# Substitutions in an antibody Fv against a MafI family immunity protein

The target is a MafI family immunity protein from Proteus mirabilis.

Target sequence: MMNEFYNFGLTFSGRLTEEQIKFALSYLEFNEWGIALDTFCTYLCDEDVNINLHEYDTLLRFNQEMGMPLSRNVILYLRNLVSQ

Starting Fv, numbered sequentially along each chain: VH: QVQLVESGGGVVRPGRSLRLSCAASGFTFSDYEMNWVRQAPGKGLEWVAYISSDGDTKYYRDSVKGRFTISRDDSKNTLYLQMNSLRTEDTAVYYCARPLQFDPRLIRSKDDKDVWGLGTTVTVSS VL: DIVMTQSPLSLSVTPGEPASISCRSSQSLLYNNVSDDLDWYLQKPGHSPQLLIYLARIRDSGVPDRFSGSGSGTEYTLKISRVEAEDVGVYYCMQTREFPYTFGQGTKLEIK

Modelled complex:
């Protein structure tokens, strides 16, 4: 369910700005799930946000569920944002 | 449309040289690393060489080291493979390919396709 | 060099039935405990190779969902849930974890 993605996005408070989170998640109001995910992940890449393995795997699951909106370029960049 | 076109193949005797070219179009060639991959008749795929986007890093399979040189000319959007001291075991179809790569400059690129040329045939026989 | 070993080397499948192809690496392909640097290619008769699956599990854009990849570490599997006539060709796994990049021997898929 995309309520899960919404709540997942909110956990990035402090790593992304409130404006970035709000803007990316606002696409869900228009049922633009793929655009929401792509916008969110582009912000993660732009800000070099550290993510953990669980967050990475969760983003990949959302990507598959939403029909693969993320490019290979974004997926490879996200992989390198994973901190141990 | 992203495209790679190889040329320069032919029939040569052992010990001779050939230079393969790969003309790139539809993307910013200078941003991308490139591979040469070959396939002998009736055989599997074999990676041959790699060049980084800035041209400073090159790797070769052991069987071609010292004989083959990969290079690029970004002003002509062209990848090259200089093949010296050719042997019969170098007989193959040679593909240029644009591999999957990690690069911060490409995050917003819509160009995320794996791209291979159609290949050019090199036959080394006496 | 990382040796990639595919099995079977040849596979004959009735249309509509599943197929499974295995690939084993001589060393781990896992990058940084995150994902595996293992790609799957299909070479249809008379064509260049085309990417099917990258990072062991992710379908390339436009690849039908009947194709799936799984595995981690040193053992990987490509599955086709229902084989179609257009799936005929030779399947290769390829590692990009370290140079020299290496392919498996190929698995030829034919229709019975």
């Amino acid at each position: 369910m995309m309520n899960e993605f919404y709540n997942f996005g909110l956990t990035f408070s402090g790593r992304l700005t409130e404006e970035q989170i709000k803007f990316a998640l606002s696409y869900l109001e228009f049922n633009e799930w793929g655009i929401a995910l792509d916008t969110f992940c582009t912000y993660l890449c732009d800000e070099d946000v550290n993510i953990n393995l669980h967050e990475y795997d969760t983003l990949l699951r959302f990507n598959q569920e939403m029909g693969m909106p993320l490019s290979r370029n974004v997926i490879l960049y996200l992989r390198n944002l994973v901190s141990q | 449309q992203v495209q790679l076109v190889e040329s320069g193949g032919g029939v040569v005797r052992p010990g001779r040289s050939l230079r393969l070219s790969c003309a790139a179009s539809g993307f910013t060639f200078s941003d991308y690393e490139m591979n040469w991959v070959r396939q002998a008749p009736g055989k599997g795929l074999e990676w041959v060489a790699y060049i980084s986007s800035d041209g400073d890093t090159k790797y070769y399979r052991d069987s071609v080291k010292g004989r083959f040189t990969i290079s690029r000319d970004d002003s002509k959007n062209t990848l090259y493979l200089q093949m010296n001291s050719l042997r019969t075991e170098d007989t193959a179809v040679y593909y240029c390919a644009r591999p999957l790569q990690f690069d911060p400059r490409l995050i917003r690129s819509k160009d995320d396709k794996d791209v291979w040329g159609l290949g050019t045939t090199v036959t080394v026989s006496s | 060099d990382i040796v990639m070993t595919q099995s079977p080397l040849s596979l004959s499948v009735t249309p509509g039935e599943p197929a499974s192809i295995s690939c084993r690496s001589s060393q781990s392909l896992l990058y940084n405990n995150v994902s595996d640097d293992l790609d799957w290619y299909l070479q249809k008769p008379g064509h260049s190779p085309q990417l099917l699956i990258y990072l062991a599990r992710i379908r390339d854009s436009g690849v039908p969902d009947r194709f799936s990849g799984s595995g981690s570490g040193t053992e990987y599997t490509l599955k086709i849930s229902r084989v179609e006539a257009e799936d005929v060709g030779v399947y290769y796994c390829m590692q990009t974890r370290e140079f020299p990049y290496t392919f498996g021997q190929g698995t030829k898929l034919e229709i019975k």

All structures and binding effects described here are computed, and none has been measured.

## Heavy-chain I107Y

In the heavy-chain I107Y variant, predicted binding is stronger than in the starting design. The isoleucine lies against target C45 and Y77. Tyrosine keeps both contacts, extends to target V74 and D46, and hydrogen-bonds to D46. A larger ring with a polar tip probably suits this partly hydrophobic, partly acidic patch, although heavy-chain L100 loses target L76 and light-chain Y31 loses its hydrogen bond to target N80. This variant becomes the template for further substitutions.

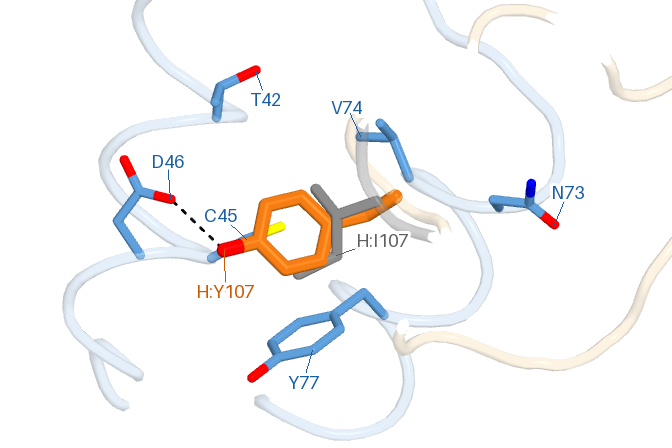
Heavy-chain I107Y, with the old side chain in gray, the new one in orange, and target residues including C45, D46, V74 and Y77 in blue. In every panel, a dashed line is a polar contact in that particular model; the description keeps to bonds found in a majority of the models.

## Heavy-chain L100Y/light-chain D37Q

Next to the template, the heavy-chain L100Y/light-chain D37Q variant is predicted to bind far worse. The tyrosine adds target L76 to the leucine's contact with target R72, while the glutamine reduces a salt bridge with target R79 to a hydrogen bond. Losing that charge pair plausibly outweighs the gains, which include a salt bridge from light-chain D60 to target R72, but neither substitution is tested alone.

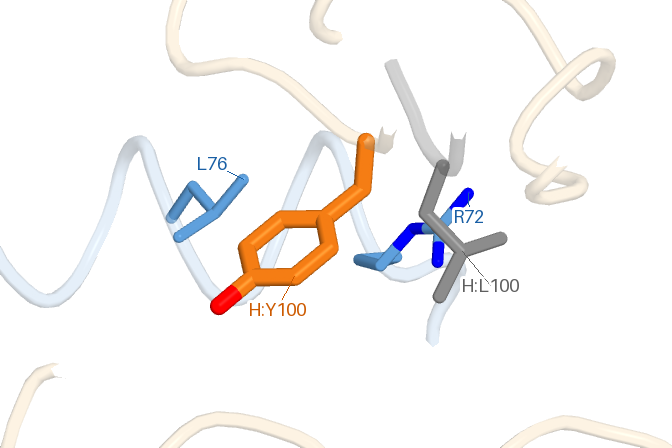
Heavy-chain L100Y with target R72 and L76.

## Heavy-chain F102Y/light-chain R59Y

With heavy-chain F102Y/light-chain R59Y, the modelled Fv appears to bind about as tightly as the template. Heavy-chain Y102 keeps the phenylalanine's contact with target L76 and picks up target R72, which heavy-chain L100 gives up. Light-chain residue 59 only grazes target Q64 and M68 in either form. Contacts seem merely redistributed, and the template is unchanged.

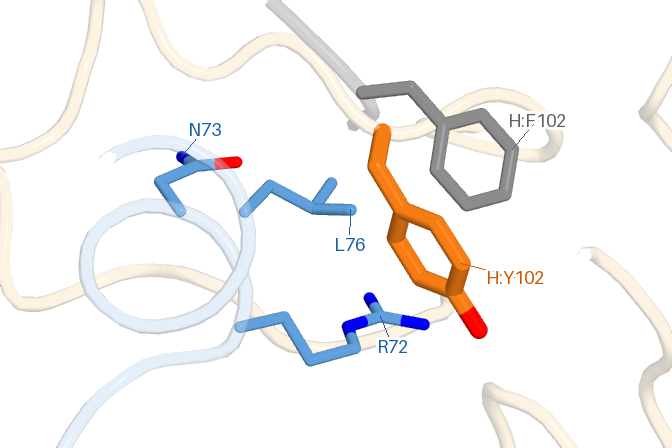
Heavy-chain F102Y with target R72, N73 and L76.

## Heavy-chain P104L/Y107K

In the heavy-chain P104L/Y107K variant, computed binding is much weaker than in the template. The proline rests against target Y77, which leucine scarcely reaches. Lysine retains target Y77 but loses the tyrosine's contacts with target C45, D46 and V74, and forms no salt bridge to replace the hydrogen bond to D46. Both substitutions loosen the packing on this patch, so either may contribute.

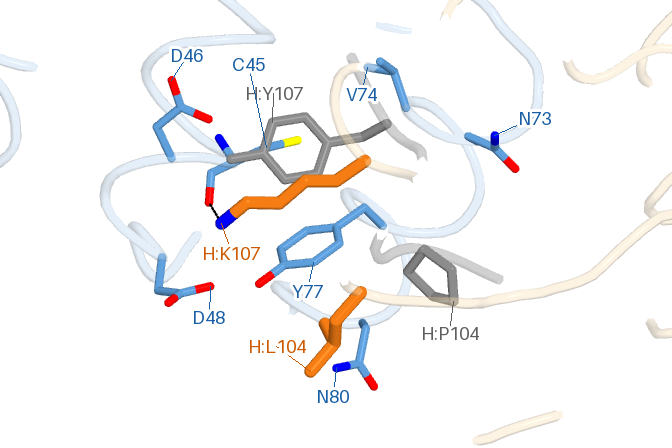
Heavy-chain P104L/Y107K with target residues including C45, D46, V74 and Y77.

## Light-chain Y54W

Next to the template, the light-chain Y54W variant is predicted to bind about equally well. This framework tyrosine contacts target R72, and tryptophan also covers target I75 and L76. Light-chain Y31 and D60 gain polar contacts with target N80 and R72, respectively, while light-chain I58 loses target I75. The larger ring brings no evident net benefit and is not retained.

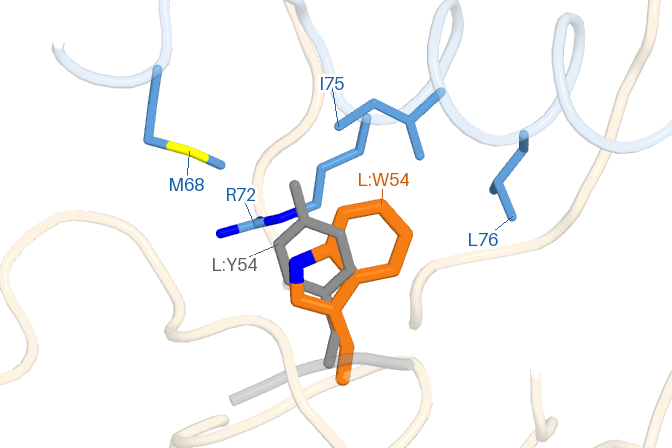
Light-chain Y54W with target M68, R72, I75 and L76.

## Heavy-chain F102L

With heavy-chain F102L, the Fv is expected to bind about as tightly as the template. The phenylalanine's contact with target L76 disappears, leucine finds no lasting partner, and heavy-chain L100 loses target R72. The ring at this position therefore seems to contribute little. The template stays as it is.

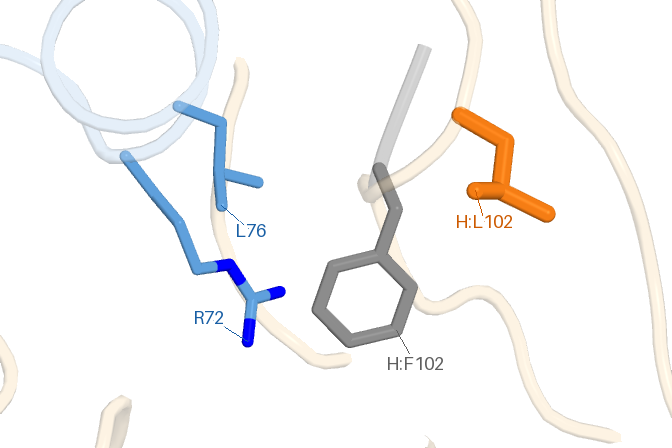
Heavy-chain F102L with target R72 and L76.

## Heavy-chain K110R/light-chain V34A

In the heavy-chain K110R/light-chain V34A variant, predicted binding is stronger than in the template. Arginine preserves the lysine's salt bridge with target D38. Alanine gives up the valine's contact with target L53 but stays against target Y56, R79 and V82. Nearby, light-chain N32 gains hydrogen bonds to the backbone of target R79 and V82, and light-chain S35 trades a hydrogen bond to target R79 for one to Y56.

The smaller side chain may let CDR-L1 settle against the target's C-terminal segment, although its effect cannot be separated from the arginine's. Both substitutions enter the template.

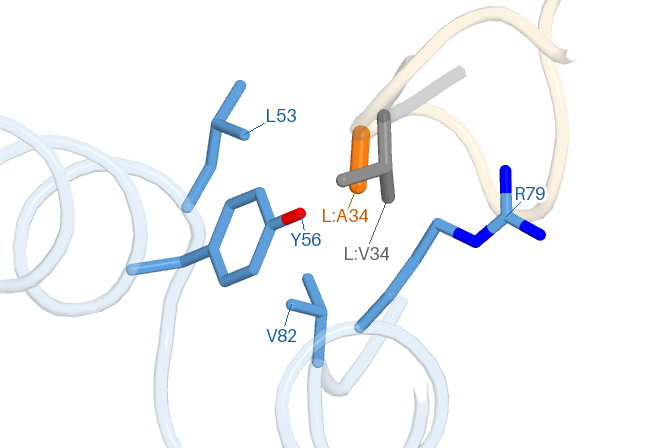
Light-chain V34A with target L53, Y56, R79 and V82.

## Heavy-chain E33K/light-chain S35D

Next to the template, the heavy-chain E33K/light-chain S35D variant is predicted to bind worse. Heavy-chain residue 33 makes no persistent target contact with either charge. The aspartate keeps the serine's hydrogen bond and packing with target Y56, and lies against target R79, but the backbone hydrogen bond to R79 is lost. New contacts elsewhere, including a hydrogen bond from heavy-chain R110 to the backbone of target P69, apparently do not compensate.

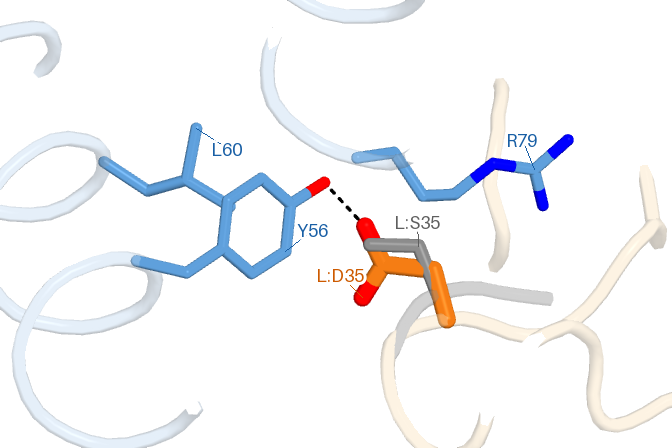
Light-chain S35D with target Y56, L60 and R79.

## Light-chain S35D

With light-chain S35D alone, the modelled Fv appears to bind less tightly than the template. Here the serine's contacts with target Y56 and R79 all survive, including the backbone hydrogen bond, and light-chain Y31 gains a hydrogen bond to target N80. The contacts thus do not explain the decline. One possibility, consistent with both aspartate variants, is the cost of partly burying a charge where a neutral hydroxyl suffices.

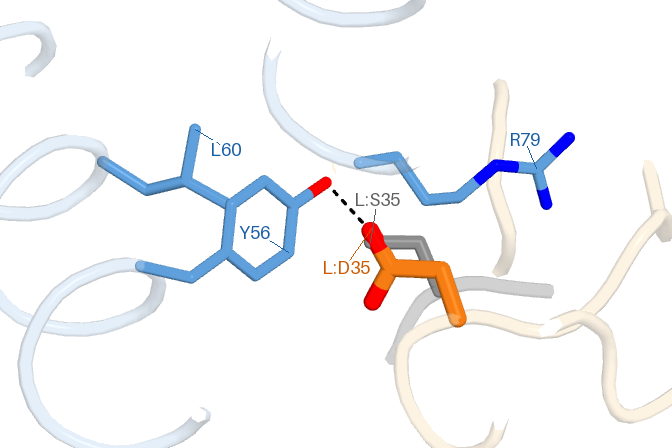
Light-chain S35D beside target Y56, L60 and R79.

## Heavy-chain Q101T

In the heavy-chain Q101T variant, computed binding is about as strong as in the template. Glutamine has no stable partner on the target, and threonine only brushes target L76. Neither side chain seems to matter much to the interface, and the substitution is not carried forward.

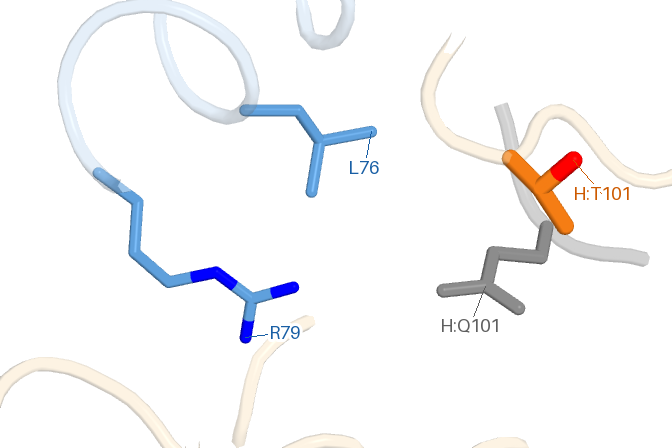
Heavy-chain Q101T with target L76 and R79.

## Light-chain N32D

Next to the template, the light-chain N32D variant is predicted to bind far worse. Asparagine hydrogen-bonds to the backbone of target R79 and V82, and through its own backbone to target Q84. Aspartate keeps only a marginal contact with Q84, and the hydrogen bonds of light-chain S35 rearrange. The likely cause is that an amide can donate hydrogen bonds to backbone carbonyls, whereas a carboxylate of nearly the same shape cannot.

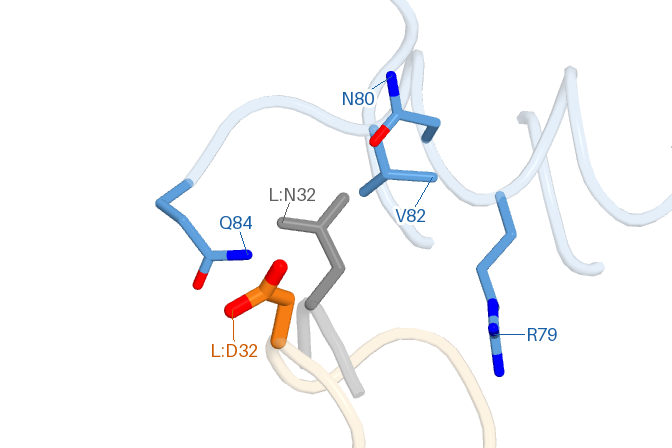
Light-chain N32D with target R79, N80, V82 and Q84.

## Heavy-chain R108S

With heavy-chain R108S, the Fv is expected to bind less tightly than the template. Arginine forms a salt bridge with target D46, while the short, neutral serine does not engage the target. No other contact changes, which points to the lost charge pair as the cause.

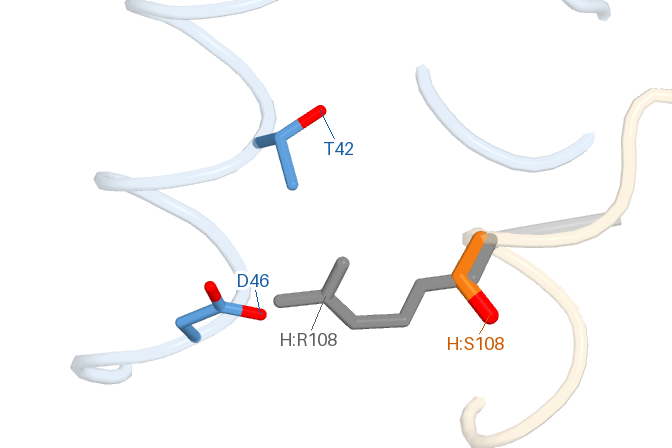
Heavy-chain R108S with target T42 and D46.

## Light-chain R59M

In the light-chain R59M variant, predicted binding is about as strong as in the template. Arginine skims target Q64 and M68, and methionine skims M68 alone. Together with the earlier tyrosine variant, this suggests a peripheral position that needs no charge. The template keeps its arginine.

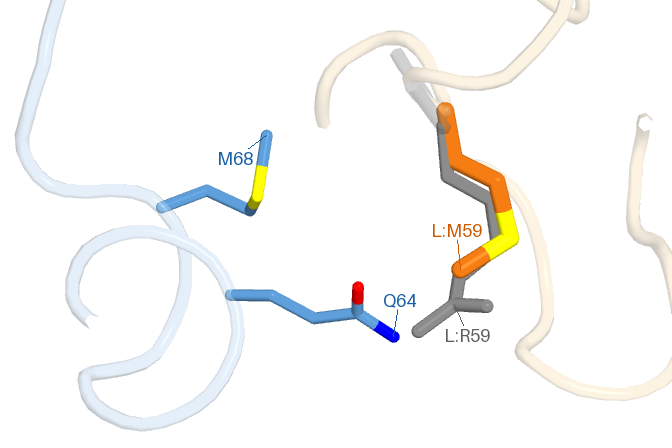
Light-chain R59M with target Q64 and M68.

## Heavy-chain S109V/D112S

Next to the template, the heavy-chain S109V/D112S variant is predicted to bind worse. Heavy-chain residue 109 goes from slight contact with target S71 and N73 to a backbone hydrogen bond with N73. Heavy-chain S112 keeps the aspartate's interactions with target R72 but loses target S71. Heavy-chain F102 also leaves target L76, although hydrogen bonds form elsewhere. Reduced packing or the removal of a negative charge near target R72 may be responsible, but neither substitution is isolated.

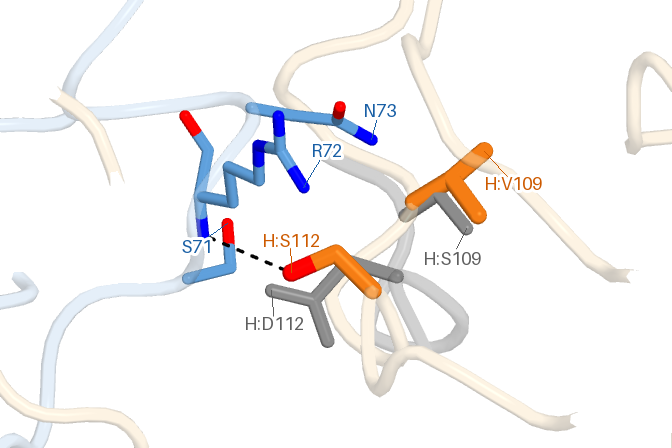
Heavy-chain S109V/D112S with target S71, R72 and N73.

## Heavy-chain D103H/D112Y

With heavy-chain D103H/D112Y, the modelled Fv appears to bind much less tightly than the template. Histidine replaces an aspartate that has no regular target contact, and comes just within reach of target N73. Tyrosine stays against target S71 but loses both the packing with target R72 and the hydrogen bond to its backbone. Both variants lacking heavy-chain D112 fare worse, which suggests that this aspartate matters, though each carries a second substitution.

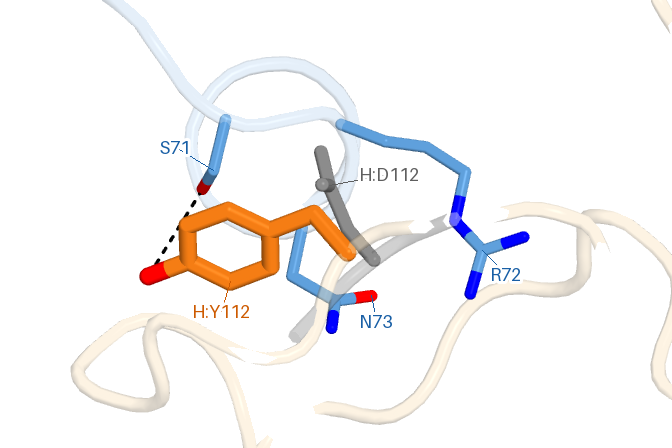
Heavy-chain D112Y with target S71, R72 and N73.

## Light-chain Y54F

In the light-chain Y54F variant, computed binding is about as strong as in the template. Phenylalanine sits against target R72 and I75 just as tyrosine does. The hydroxyl seems dispensable, and the tryptophan variant suggests some latitude in ring size too. Tyrosine remains in the template.

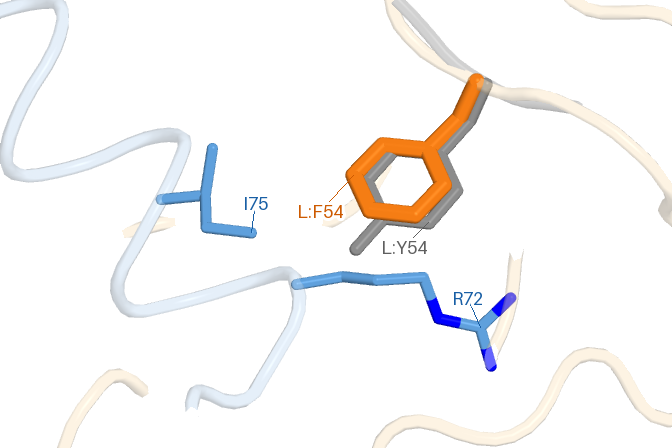
Light-chain Y54F with target R72 and I75.

## Light-chain I58N

Next to the template, the light-chain I58N variant is predicted to bind far worse. Isoleucine fits against the hydrophobic target residues L60 and I75, whereas asparagine makes only glancing contact with them and with target M68. A polar amide is probably a poor cover for this nonpolar patch, and a new hydrogen bond from light-chain S35 to target R79 does not make up the difference.

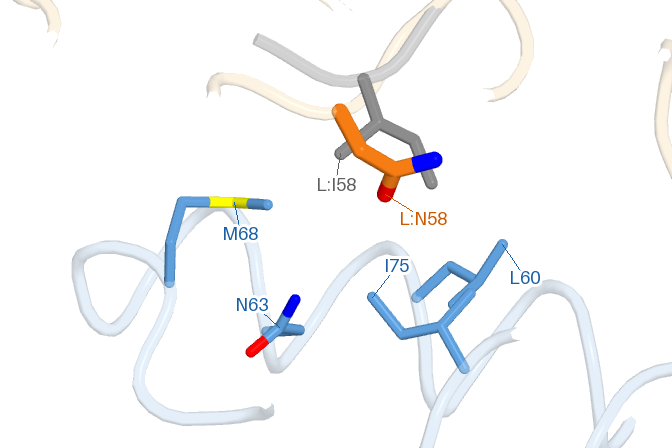
Light-chain I58N with target L60, N63, M68 and I75.

## Heavy-chain P99L

With heavy-chain P99L, the modelled Fv appears to bind more tightly than the template. Proline only grazes target R72, and leucine has no consistent target contact, so the effect is probably indirect. Heavy-chain L100 gains a backbone hydrogen bond to target R72, heavy-chain D114 gains a salt bridge with the same arginine, and heavy-chain R110 hydrogen-bonds to the backbone of target P69. Removing proline's backbone constraint may let CDR-H3 fit more closely around target R72. The substitution is kept.

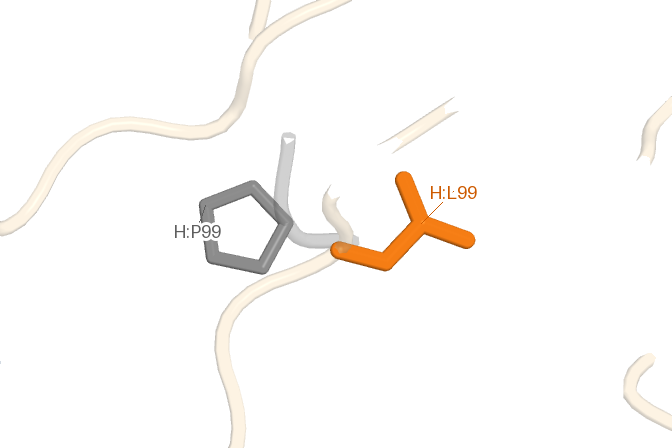
Heavy-chain P99L, with no target residue near enough to be drawn.

## Heavy-chain P99L/I107Y/K110R with light-chain V34A

The best design overall combines these four substitutions. It is predicted to bind far better than the starting Fv, and its interface is modelled with confidence.

Final sequence: VH: QVQLVESGGGVVRPGRSLRLSCAASGFTFSDYEMNWVRQAPGKGLEWVAYISSDGDTKYYRDSVKGRFTISRDDSKNTLYLQMNSLRTEDTAVYYCARLLQFDPRLYRSRDDKDVWGLGTTVTVSS VL: DIVMTQSPLSLSVTPGEPASISCRSSQSLLYNNASDDLDWYLQKPGHSPQLLIYLARIRDSGVPDRFSGSGSGTEYTLKISRVEAEDVGVYYCMQTREFPYTFGQGTKLEIK

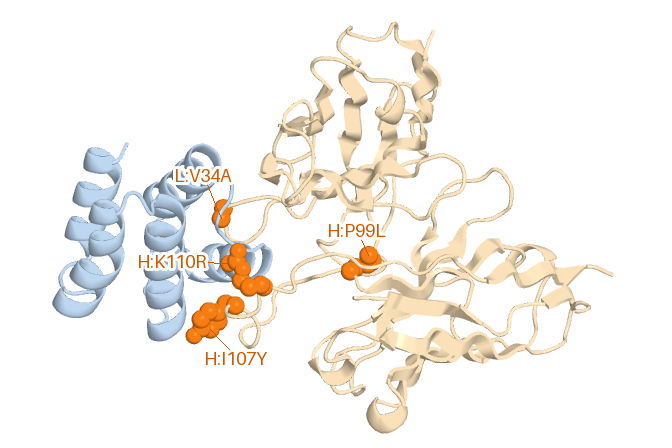
The final complex, with the target in pale blue, the Fv in pale orange and the side chains that differ from the start as orange spheres.

## What the predictions favor

On the heavy chain, the predictions favor a tyrosine at 107 that covers target C45, V74 and Y77 and hydrogen-bonds to D46. Basic residues at heavy-chain 108 and 110 pair with target D46 and D38, respectively. Target R72 is held by heavy-chain L100, D112 and D114, an arrangement that fares better with leucine than with proline at heavy-chain 99.

On the light chain, they favor a hydrogen-bond donor at 32 for the backbone of target R79 and V82, a neutral serine at 35 beside target Y56, and a hydrophobic side chain at 58 against target L60 and I75. A small residue at light-chain 34 and an acid at light-chain 37, opposite target R79, are supported only by paired substitutions, as is heavy-chain D112. Light-chain 54 accepts each aromatic residue tried, while light-chain 59 and heavy-chain 101 and 102 tolerate the replacements tested.

The predictions argue against aspartate at light-chain 32 or 35, a polar residue at light-chain 58, and giving up the salt bridge to target D46 or, less certainly, that to R79. Added contacts alone are a poor guide, since several variants gain them with no rise in predicted affinity.